Interviewer: The target is the bacterial endoribonuclease YoeB: MKVTFTRDGWADYTSWANERATLKRINRMIEEAVRDPAVGIGKPERLSHNLSGYWSRRITDEHRLVYRVRDEELVIVQARYHY

The starting antibody Fv, numbered sequentially along each chain, is: VH: EVQLVQSGAEVKKPGSSVKVSCKASGGIFSRLIFSWVRQAPGQGLEWMGVIFLRLEGTDYAQKFQGRVTITADESTSTAYMELSSLRSEDTAVYYCARGRGLAIGDALHYWGQGTLVTVSS VL: NFMLTQPHSVSESPGKTVTISCTRSSGSIGDNYVQWYQQRPGSAPTTVIYRNSKRPSGVPDRFSGSIDSSSNSASLTISGLKTEDEADYYCQSRESGSLEPVFGGGTKLTVL

Predicted complex (target, then binder):
């Protein structure tokens, strides 16, 4: 499955460049989600029954990885909590 | 400073529509998630729906499906809720509210001041 | 899907402690966070507890939240009651896989 980042998803992802442990956890989540969007670390769950193909995983207590699965593509939409 | 400023009170006739605005300041608008919650006089809080600007997606409560439309205008940093086919039981204070991110199950930390919509013949 | 049941009203004297309950009808209370909102008459709600037990900045430490899996409920406890605590209080949670916040029916706190 192809991995794609939205502009905001990429900005979130690269913002972790100096947080090695967190970035490693995010990379593992992406690898697991490519194999099965519903299986892996971070308590994967559907974002909403009405938002088809969207999933969420817990990076930390406050940070979430949000991704969409469609047409054999995993799209990373968010990888950091924003105030 | 985070602020949510809503449009003023409205009086509407049954069968018409109302569109309430919610202007956001503080933060990056395209990263925001807006919920709309209403409260009829003397009643509790009732969620109506949400817009996720990052996802370009909306989700609505089943009760309002087909009558409510939630939109946003990035150029003005304003979210909107439109409720059609108004009835007297739609008389309520309408709030916009947001959390602090795309955290499922997080609190609605910021609330607008509320907009009273009165539906009367 | 599920309901959050609160007492309609509670009352207690200044300086005392009150506990407001919030009972979940189905699914486990511990599977999704519980929030508590305070609403004074004529005002928008404000968060007093989030993620079961955390206080936002500016909320006094006399406000506390907890959950109890055996009774499938959450509790808001307010110690050292002050007259300014007189308000409506709502608990809120959600179902896994849903974005809908589900509110309890609300509790009117009177400080006598």
């Amino acid at each position: 499955m192809k991995v794609t980042f939205t502009r905001d998803g990429w900005a979130d992802y690269t913002s972790w460049a100096n947080e090695r442990a967190t970035l490693k956890r995010i990379n593992r989540m992406i690898e697991e989600a490519v194999r099965d969007p519903a299986v892996g670390i971070g308590k994967p769950e559907r974002l909403s029954h009405n938002l088809s193909g969207y999933w969420s995983r817990r990076i930390t207590d406050e940070h979430r990885l949000v991704y969409r699965v469609r047409d054999e593509e995993l799209v990373i939409v968010q990888a950091r909590y924003h105030y | 400073e985070v602020q949510l400023v809503q449009s003023g009170a409205e009086v509407k006739k049954p069968g018409s529509s109302v569109k309430v605005s919610c202007k956001a300041s503080g933060g990056i608008f395209s990263r925001l998630i807006f919920s709309w919650v209403r409260q009829a006089p003397g009643q509790g809080l009732e969620w109506m729906g949400v817009i996720f600007l990052r996802l370009e997606g909306t989700d609505y409560a089943q009760k309002f499906q087909g009558r409510v439309t939630i939109t946003a205008d990035e150029s003005t940093s304003t979210a909107y809720m439109e409720l059609s086919s108004l009835r007297s039981e739609d008389t309520a204070v309408y709030y916009c509210a947001r959390g602090r991110g795309l955290a499922i199950g997080d609190a609605l930390h910021y609330w607008g001041q509320g907009t009273l919509v009165t539906v009367s013949s | 899907n599920f309901m959050l049941t609160q007492p309609h009203s509670v009352s207690e004297s200044p300086g005392k402690t009150v506990t407001i309950s919030c009972t979940r009808s189905s699914g486990s209370i511990g599977d999704n966070y519980v929030q508590w909102y305070q609403q004074r008459p004529g005002s928008a709600p404000t968060t007093v507890i989030y993620r079961n037990s955390k206080r936002p900045s500016g909320v006094p430490d006399r406000f506390s939240g907890s959950i109890d899996s055996s009774s499938n409920s959450a509790s808001l406890t307010i110690s050292g009651l002050k007259t300014e605590d007189e308000a409506d209080y709502y608990c809120q949670s959600r179902e896994s896989g849903s974005l809908e916040p589900v509110f309890g029916g609300g509790t009117k706190l009177t400080v006598l």

All structures and effects on binding here come from computation, not experiment.

For the first round, summarise what VH Leu102Asn does to binding.

Designer: It enhances predicted binding. In CDR-H3, leucine rests against the target's Val66 and Gln78. Asparagine gives up Val66 but hydrogen-bonds to Gln78 and the backbones of Arg80 and His82, and lies against Tyr81. This polar network probably outweighs the hydrogen bonds lost from VH Arg54 and VL Tyr33. The variant becomes the baseline.

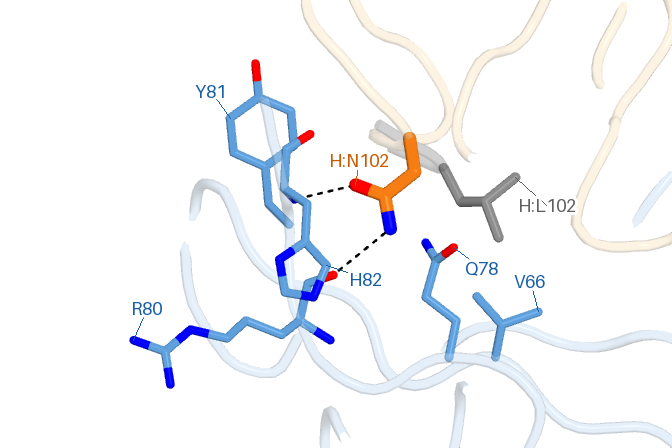
VH Leu102Asn, with the old side chain gray, the new one orange, and target residues Val66, Gln78, Arg80, Tyr81 and His82 blue. Here and below, any dashes link polar atoms that lie close in one sampled model; the text goes by what most predictions agree on, which may be fewer bonds.

Interviewer: Is VL Arg51Tyr a neutral change?

Designer: Yes, it is predicted to be neutral, so the baseline stays. This CDR-L2 position loses its salt bridge to the target's Glu62 but still touches it. VH Arg100 forms a bridge to Glu62 instead, which may compensate.

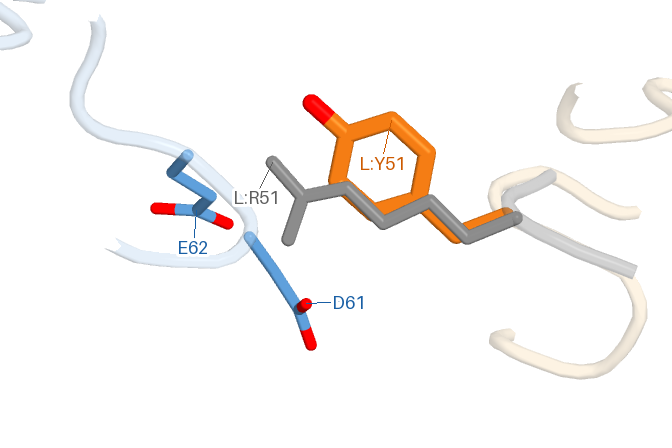
VL Arg51Tyr beside target residues Asp61 and Glu62.

Interviewer: True or false: VL Ser96Thr and the baseline bind about equally?

Designer: False; the variant is predicted to bind better, and it is carried forward. Serine in CDR-L3 only grazes the target's Glu45, whereas threonine settles against it. The extra methyl group plausibly improves the fit, although VL Arg51 loses its packing against the target's Glu62.

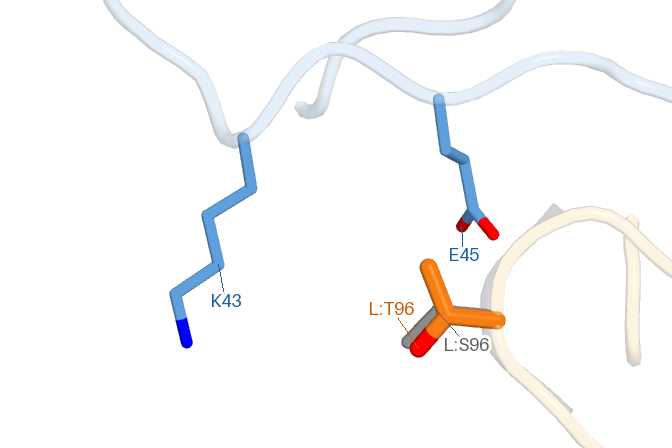
VL Ser96Thr near target residues Lys43 and Glu45.

Interviewer: Does VH Arg54Lys help or hurt?

Designer: It hurts predicted binding. This CDR-H2 arginine forms salt bridges with the target's helical Asp8 and Asp12. Lysine gains a hydrogen bond to the target's Val77 backbone but bridges only Asp8. Arginine's broad guanidinium group seems better at spanning both acids, so it stays.

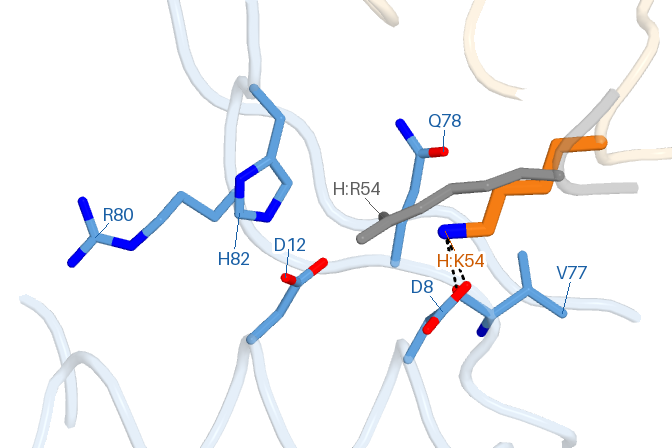
VH Arg54Lys with target residues including Asp8, Asp12 and Val77.

Interviewer: Does VH Gly105Phe give the target a stronger partner?

Designer: Yes, a stronger one in the model, and the new baseline. Glycine in CDR-H3 has no stable contact, while the ring lies against the target's Glu45, Leu47 and Arg64. Leu47 loses contact with VH Ile104 but gains a backbone hydrogen bond with VL Leu99. Either the added surface or a less flexible loop could be responsible.

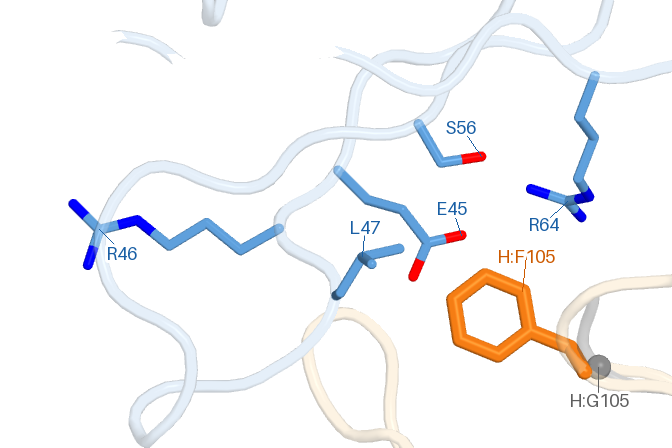
VH Gly105Phe with target residues including Glu45, Leu47 and Arg64.

Interviewer: How does VH Ile28Val affect recognition of the target?

Designer: Predicted recognition looks essentially the same. Neither side chain at this CDR-H1 position steadily touches YoeB, so trimming a carbon probably matters little. Isoleucine stays.

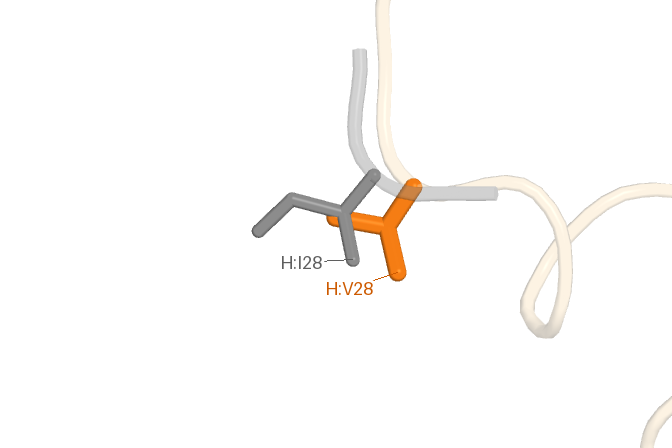
VH Ile28Val, with no target residue close enough to draw.

Interviewer: What is the binding consequence of VH Ala103Ile?

Designer: Computed binding is unaltered, and alanine stays. Isoleucine extends this CDR-H3 contact from the target's Tyr81 to Tyr83 as well, while VH Arg100 shifts from Tyr81 to Tyr83. The packing seems to be redistributed without net benefit.

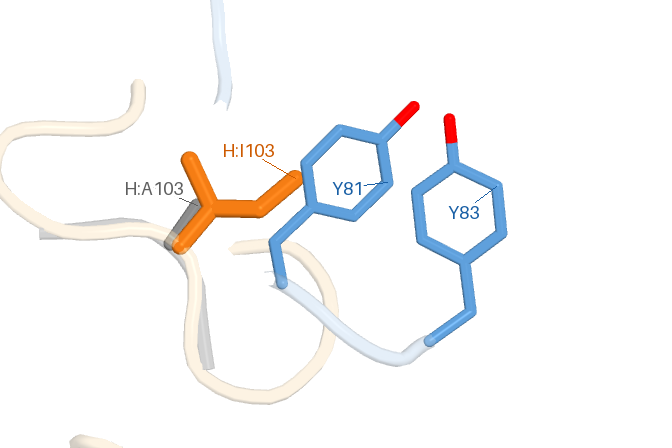
VH Ala103Ile beside target residues Tyr81 and Tyr83.

Interviewer: Is VH Thr58Trp neutral for binding?

Designer: No, it is predicted to be highly detrimental and is dropped. Threonine in CDR-H2 skims the target's Leu51, and tryptophan adds only glancing contacts with Ser48 and Asn50. Meanwhile, VL Leu99 loses its backbone hydrogen bond to the target's Leu47. The bulky ring may disturb the fit of this target loop, though the contacts hardly explain so large a loss.

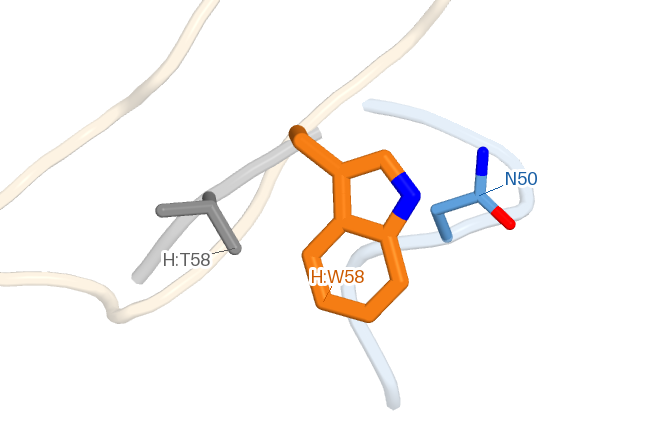
VH Thr58Trp near target residue Asn50.

Interviewer: Suppose I claim that VL Pro101Ala binds about as well as the baseline. True or false?

Designer: True, according to the prediction. Neither residue at this CDR-L3 position holds a contact with YoeB. VH Ile104 and VL Arg51 lose contacts elsewhere at no apparent cost, and proline remains.

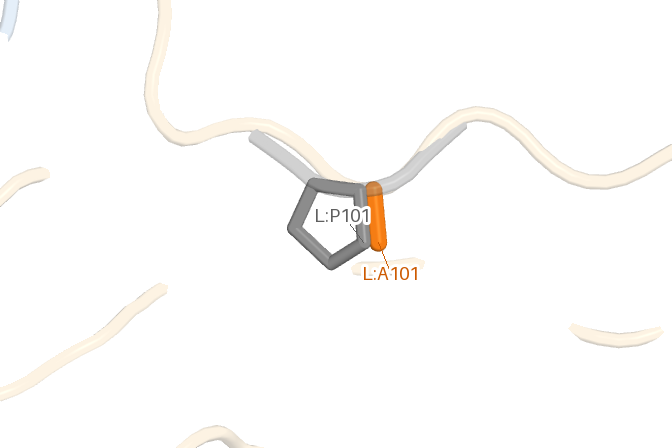
VL Pro101Ala, with no target residue near enough to show.

Interviewer: Does VH Phe105Asn help or hurt?

Designer: Neither, in the model. Asparagine gives up the ring's packing and merely brushes the target's Arg64, and the VL Leu99 backbone bond goes too. The earlier gain may therefore owe more to replacing a flexible glycine than to aromatic contact. Phenylalanine stays in the baseline.

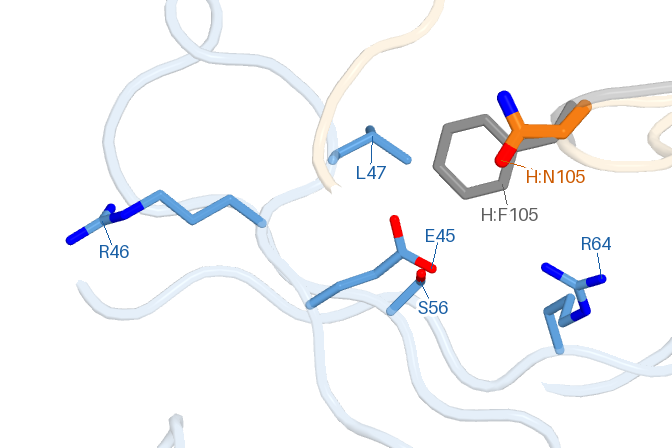
VH Phe105Asn with target residues including Glu45, Leu47 and Arg64.

Interviewer: Would VH Arg31Met make a stronger partner than the baseline?

Designer: No, an equivalent one is predicted, so arginine remains. Methionine in CDR-H1 still leans on the target's His82 but cannot make arginine's hydrogen bond to the Tyr83 backbone. That bond and the positive charge both look dispensable.

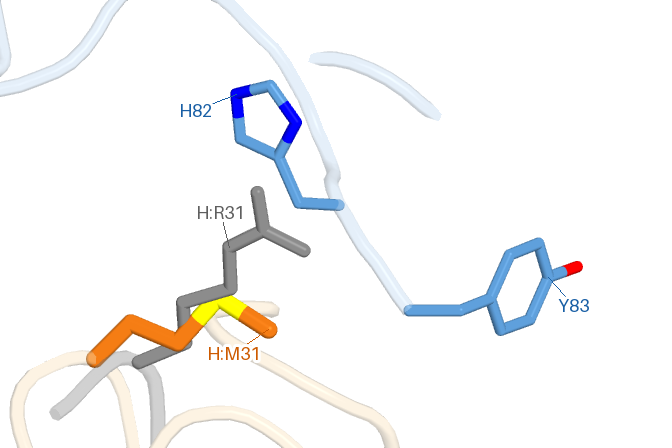
VH Arg31Met beside target residues His82 and Tyr83.

Interviewer: I wonder what VL Ser98Asn does to recognition.

Designer: Modelled recognition is essentially unchanged. Serine in CDR-L3 sits at the fringe of the target's Arg46 and Leu47, and asparagine adds only a faint touch on Ser48. A new backbone hydrogen bond from VH Leu55 to the target's Tyr54 brings no evident advantage, and serine stays.

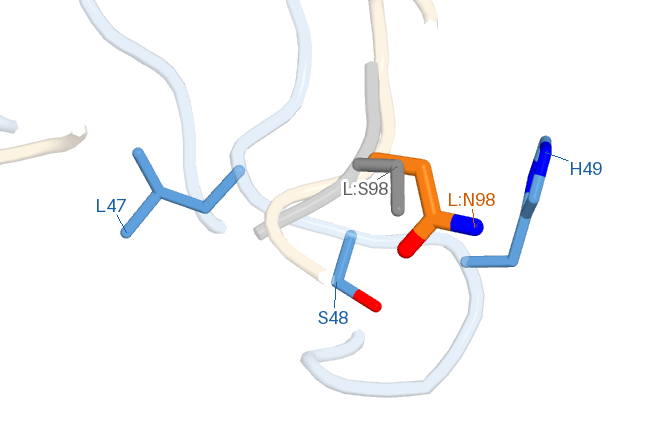
VL Ser98Asn near target residues Leu47, Ser48 and His49.

Interviewer: Sum up the effect of VL Gly97Trp.

Designer: Predicted binding is greatly reduced, so glycine is kept. Its backbone in CDR-L3 hydrogen-bonds to the target's Glu45. Tryptophan presses against Glu45 and Arg46 but loses that bond. Glycine may allow a close approach or a backbone shape that a large residue cannot match.

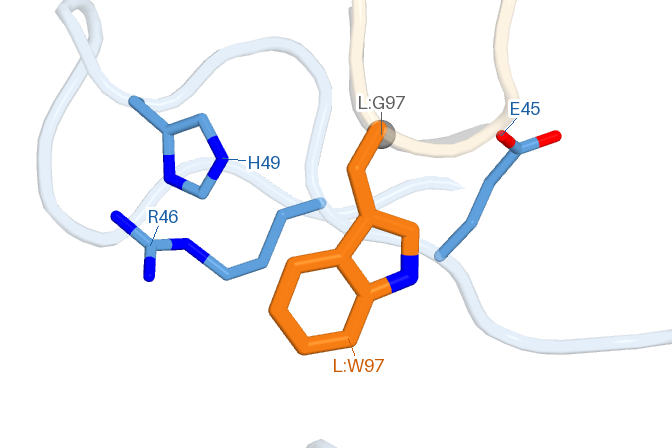
VL Gly97Trp with target residues Glu45, Arg46 and His49.

Interviewer: Is VL Ser98His a neutral mutation?

Designer: Yes, neutral in the prediction, and the baseline stands. Histidine makes only slight contact with the target's Leu47 and His49. Like serine and asparagine, it seems too loosely engaged to matter.

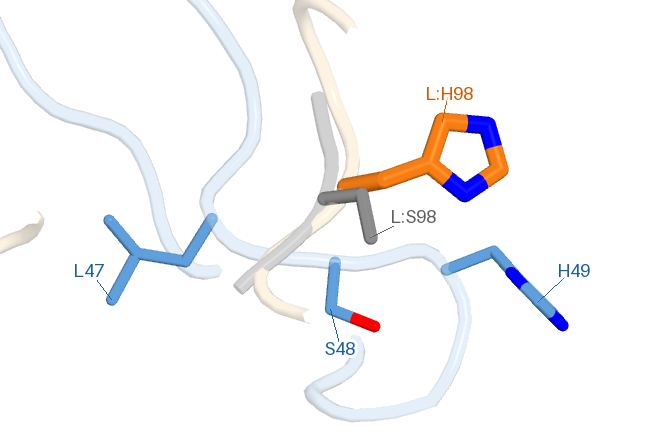
VL Ser98His near target residues Leu47, Ser48 and His49.

Interviewer: True or false: VH Gly101Glu roughly matches the baseline?

Designer: False; it is expected to bind worse and is set aside. This CDR-H3 glycine lightly touches the target's Tyr81, His82 and Tyr83. Glutamate makes its own backbone hydrogen bond to His82, but neighbouring VH Asn102 loses its bonds to that residue's backbone. That appears to be a poor exchange.

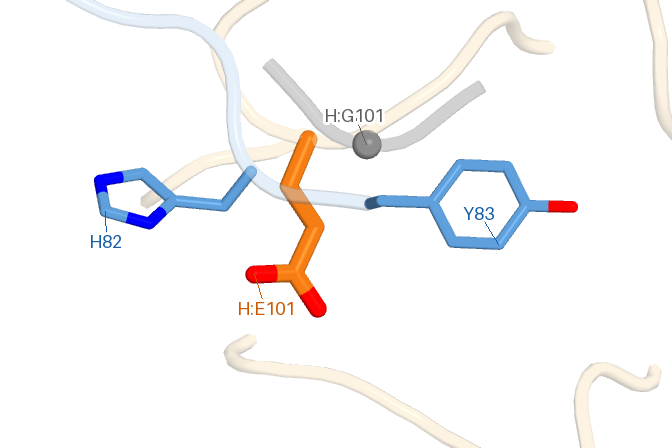
VH Gly101Glu beside target residues His82 and Tyr83.

Interviewer: And does VH Gly101Tyr help or hurt?

Designer: It hurts computed binding, so glycine stays. The ring lies against the target's His82 and Tyr83, but His82 loses its contact with VH Arg31 and its backbone-to-backbone bond with VH Asn102. Two quite different side chains both disturb Asn102, suggesting that glycine leaves it room to bond.

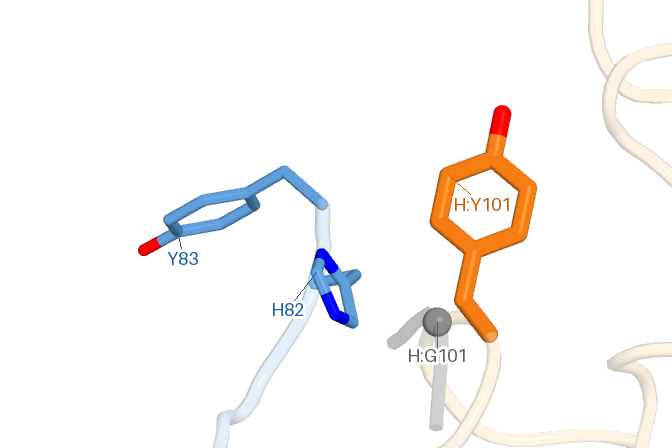
VH Gly101Tyr beside target residues His82 and Tyr83.

Interviewer: Do VH Phe52Leu and VH Thr58Ala together give the target a stronger partner?

Designer: Yes, a stronger one by prediction, and both join the baseline. In CDR-H2, leucine touches the target's Leu51 more lightly than phenylalanine does, while alanine, like threonine, hardly reaches it. VH Leu55 gains a backbone hydrogen bond to the target's Tyr54, and VH Ile104 loses contact with the target's Val66. Smaller residues may let the loop settle better, but the same new bond appears in a neutral round, so the contacts give no clear explanation. Neither mutation can be credited alone.

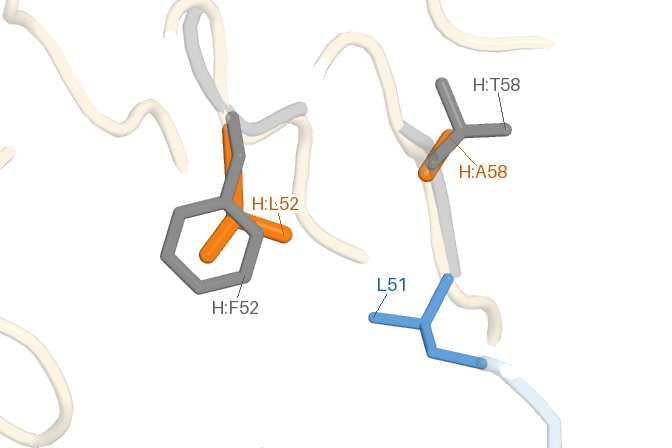
VH Phe52Leu and VH Thr58Ala near target residue Leu51.

Interviewer: Which design is best overall?

Designer: The one combining VH Phe52Leu, Thr58Ala, Leu102Asn and Gly105Phe with VL Ser96Thr. It is predicted to bind far better than the start, with a confidently modelled interface. Its sequence is: VH: EVQLVQSGAEVKKPGSSVKVSCKASGGIFSRLIFSWVRQAPGQGLEWMGVILLRLEGADYAQKFQGRVTITADESTSTAYMELSSLRSEDTAVYYCARGRGNAIFDALHYWGQGTLVTVSS VL: NFMLTQPHSVSESPGKTVTISCTRSSGSIGDNYVQWYQQRPGSAPTTVIYRNSKRPSGVPDRFSGSIDSSSNSASLTISGLKTEDEADYYCQSRETGSLEPVFGGGTKLTVL

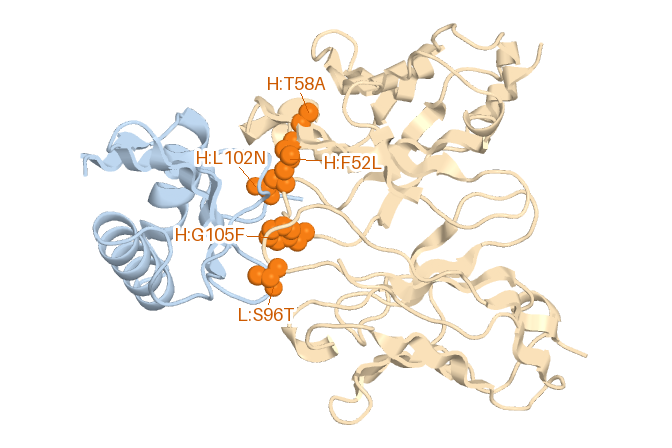
The whole final complex, with the target pale blue, the binder pale orange and the side chains that differ from the start as orange spheres.

Interviewer: What does this target want from a binder?

Designer: The predictions favor asparagine at VH 102, to hydrogen-bond with YoeB's Gln78 and C-terminal backbone, and arginine at VH 54, to bridge its Asp8 and Asp12. Around the target's Glu45, they favor threonine at VL 96 and phenylalanine over glycine at VH 105, where asparagine does about as well. Near its Leu51, they prefer the smaller pair of VH Leu52 and Ala58.

The modelled interface also draws on VH Asp59 bonding to the target's Ser48 and Asn50, VL Arg94 pairing with its Glu45, and packing by VH Leu55, VH Arg100 and VL Leu99, although no round varies these.

The changes to avoid, as predicted, are lysine at VH 54, tryptophan at VH 58, and large replacements for the glycines at VH 101 and VL 97. Against this target, extra bulk tends to fare poorly when it comes at the cost of existing backbone hydrogen bonds.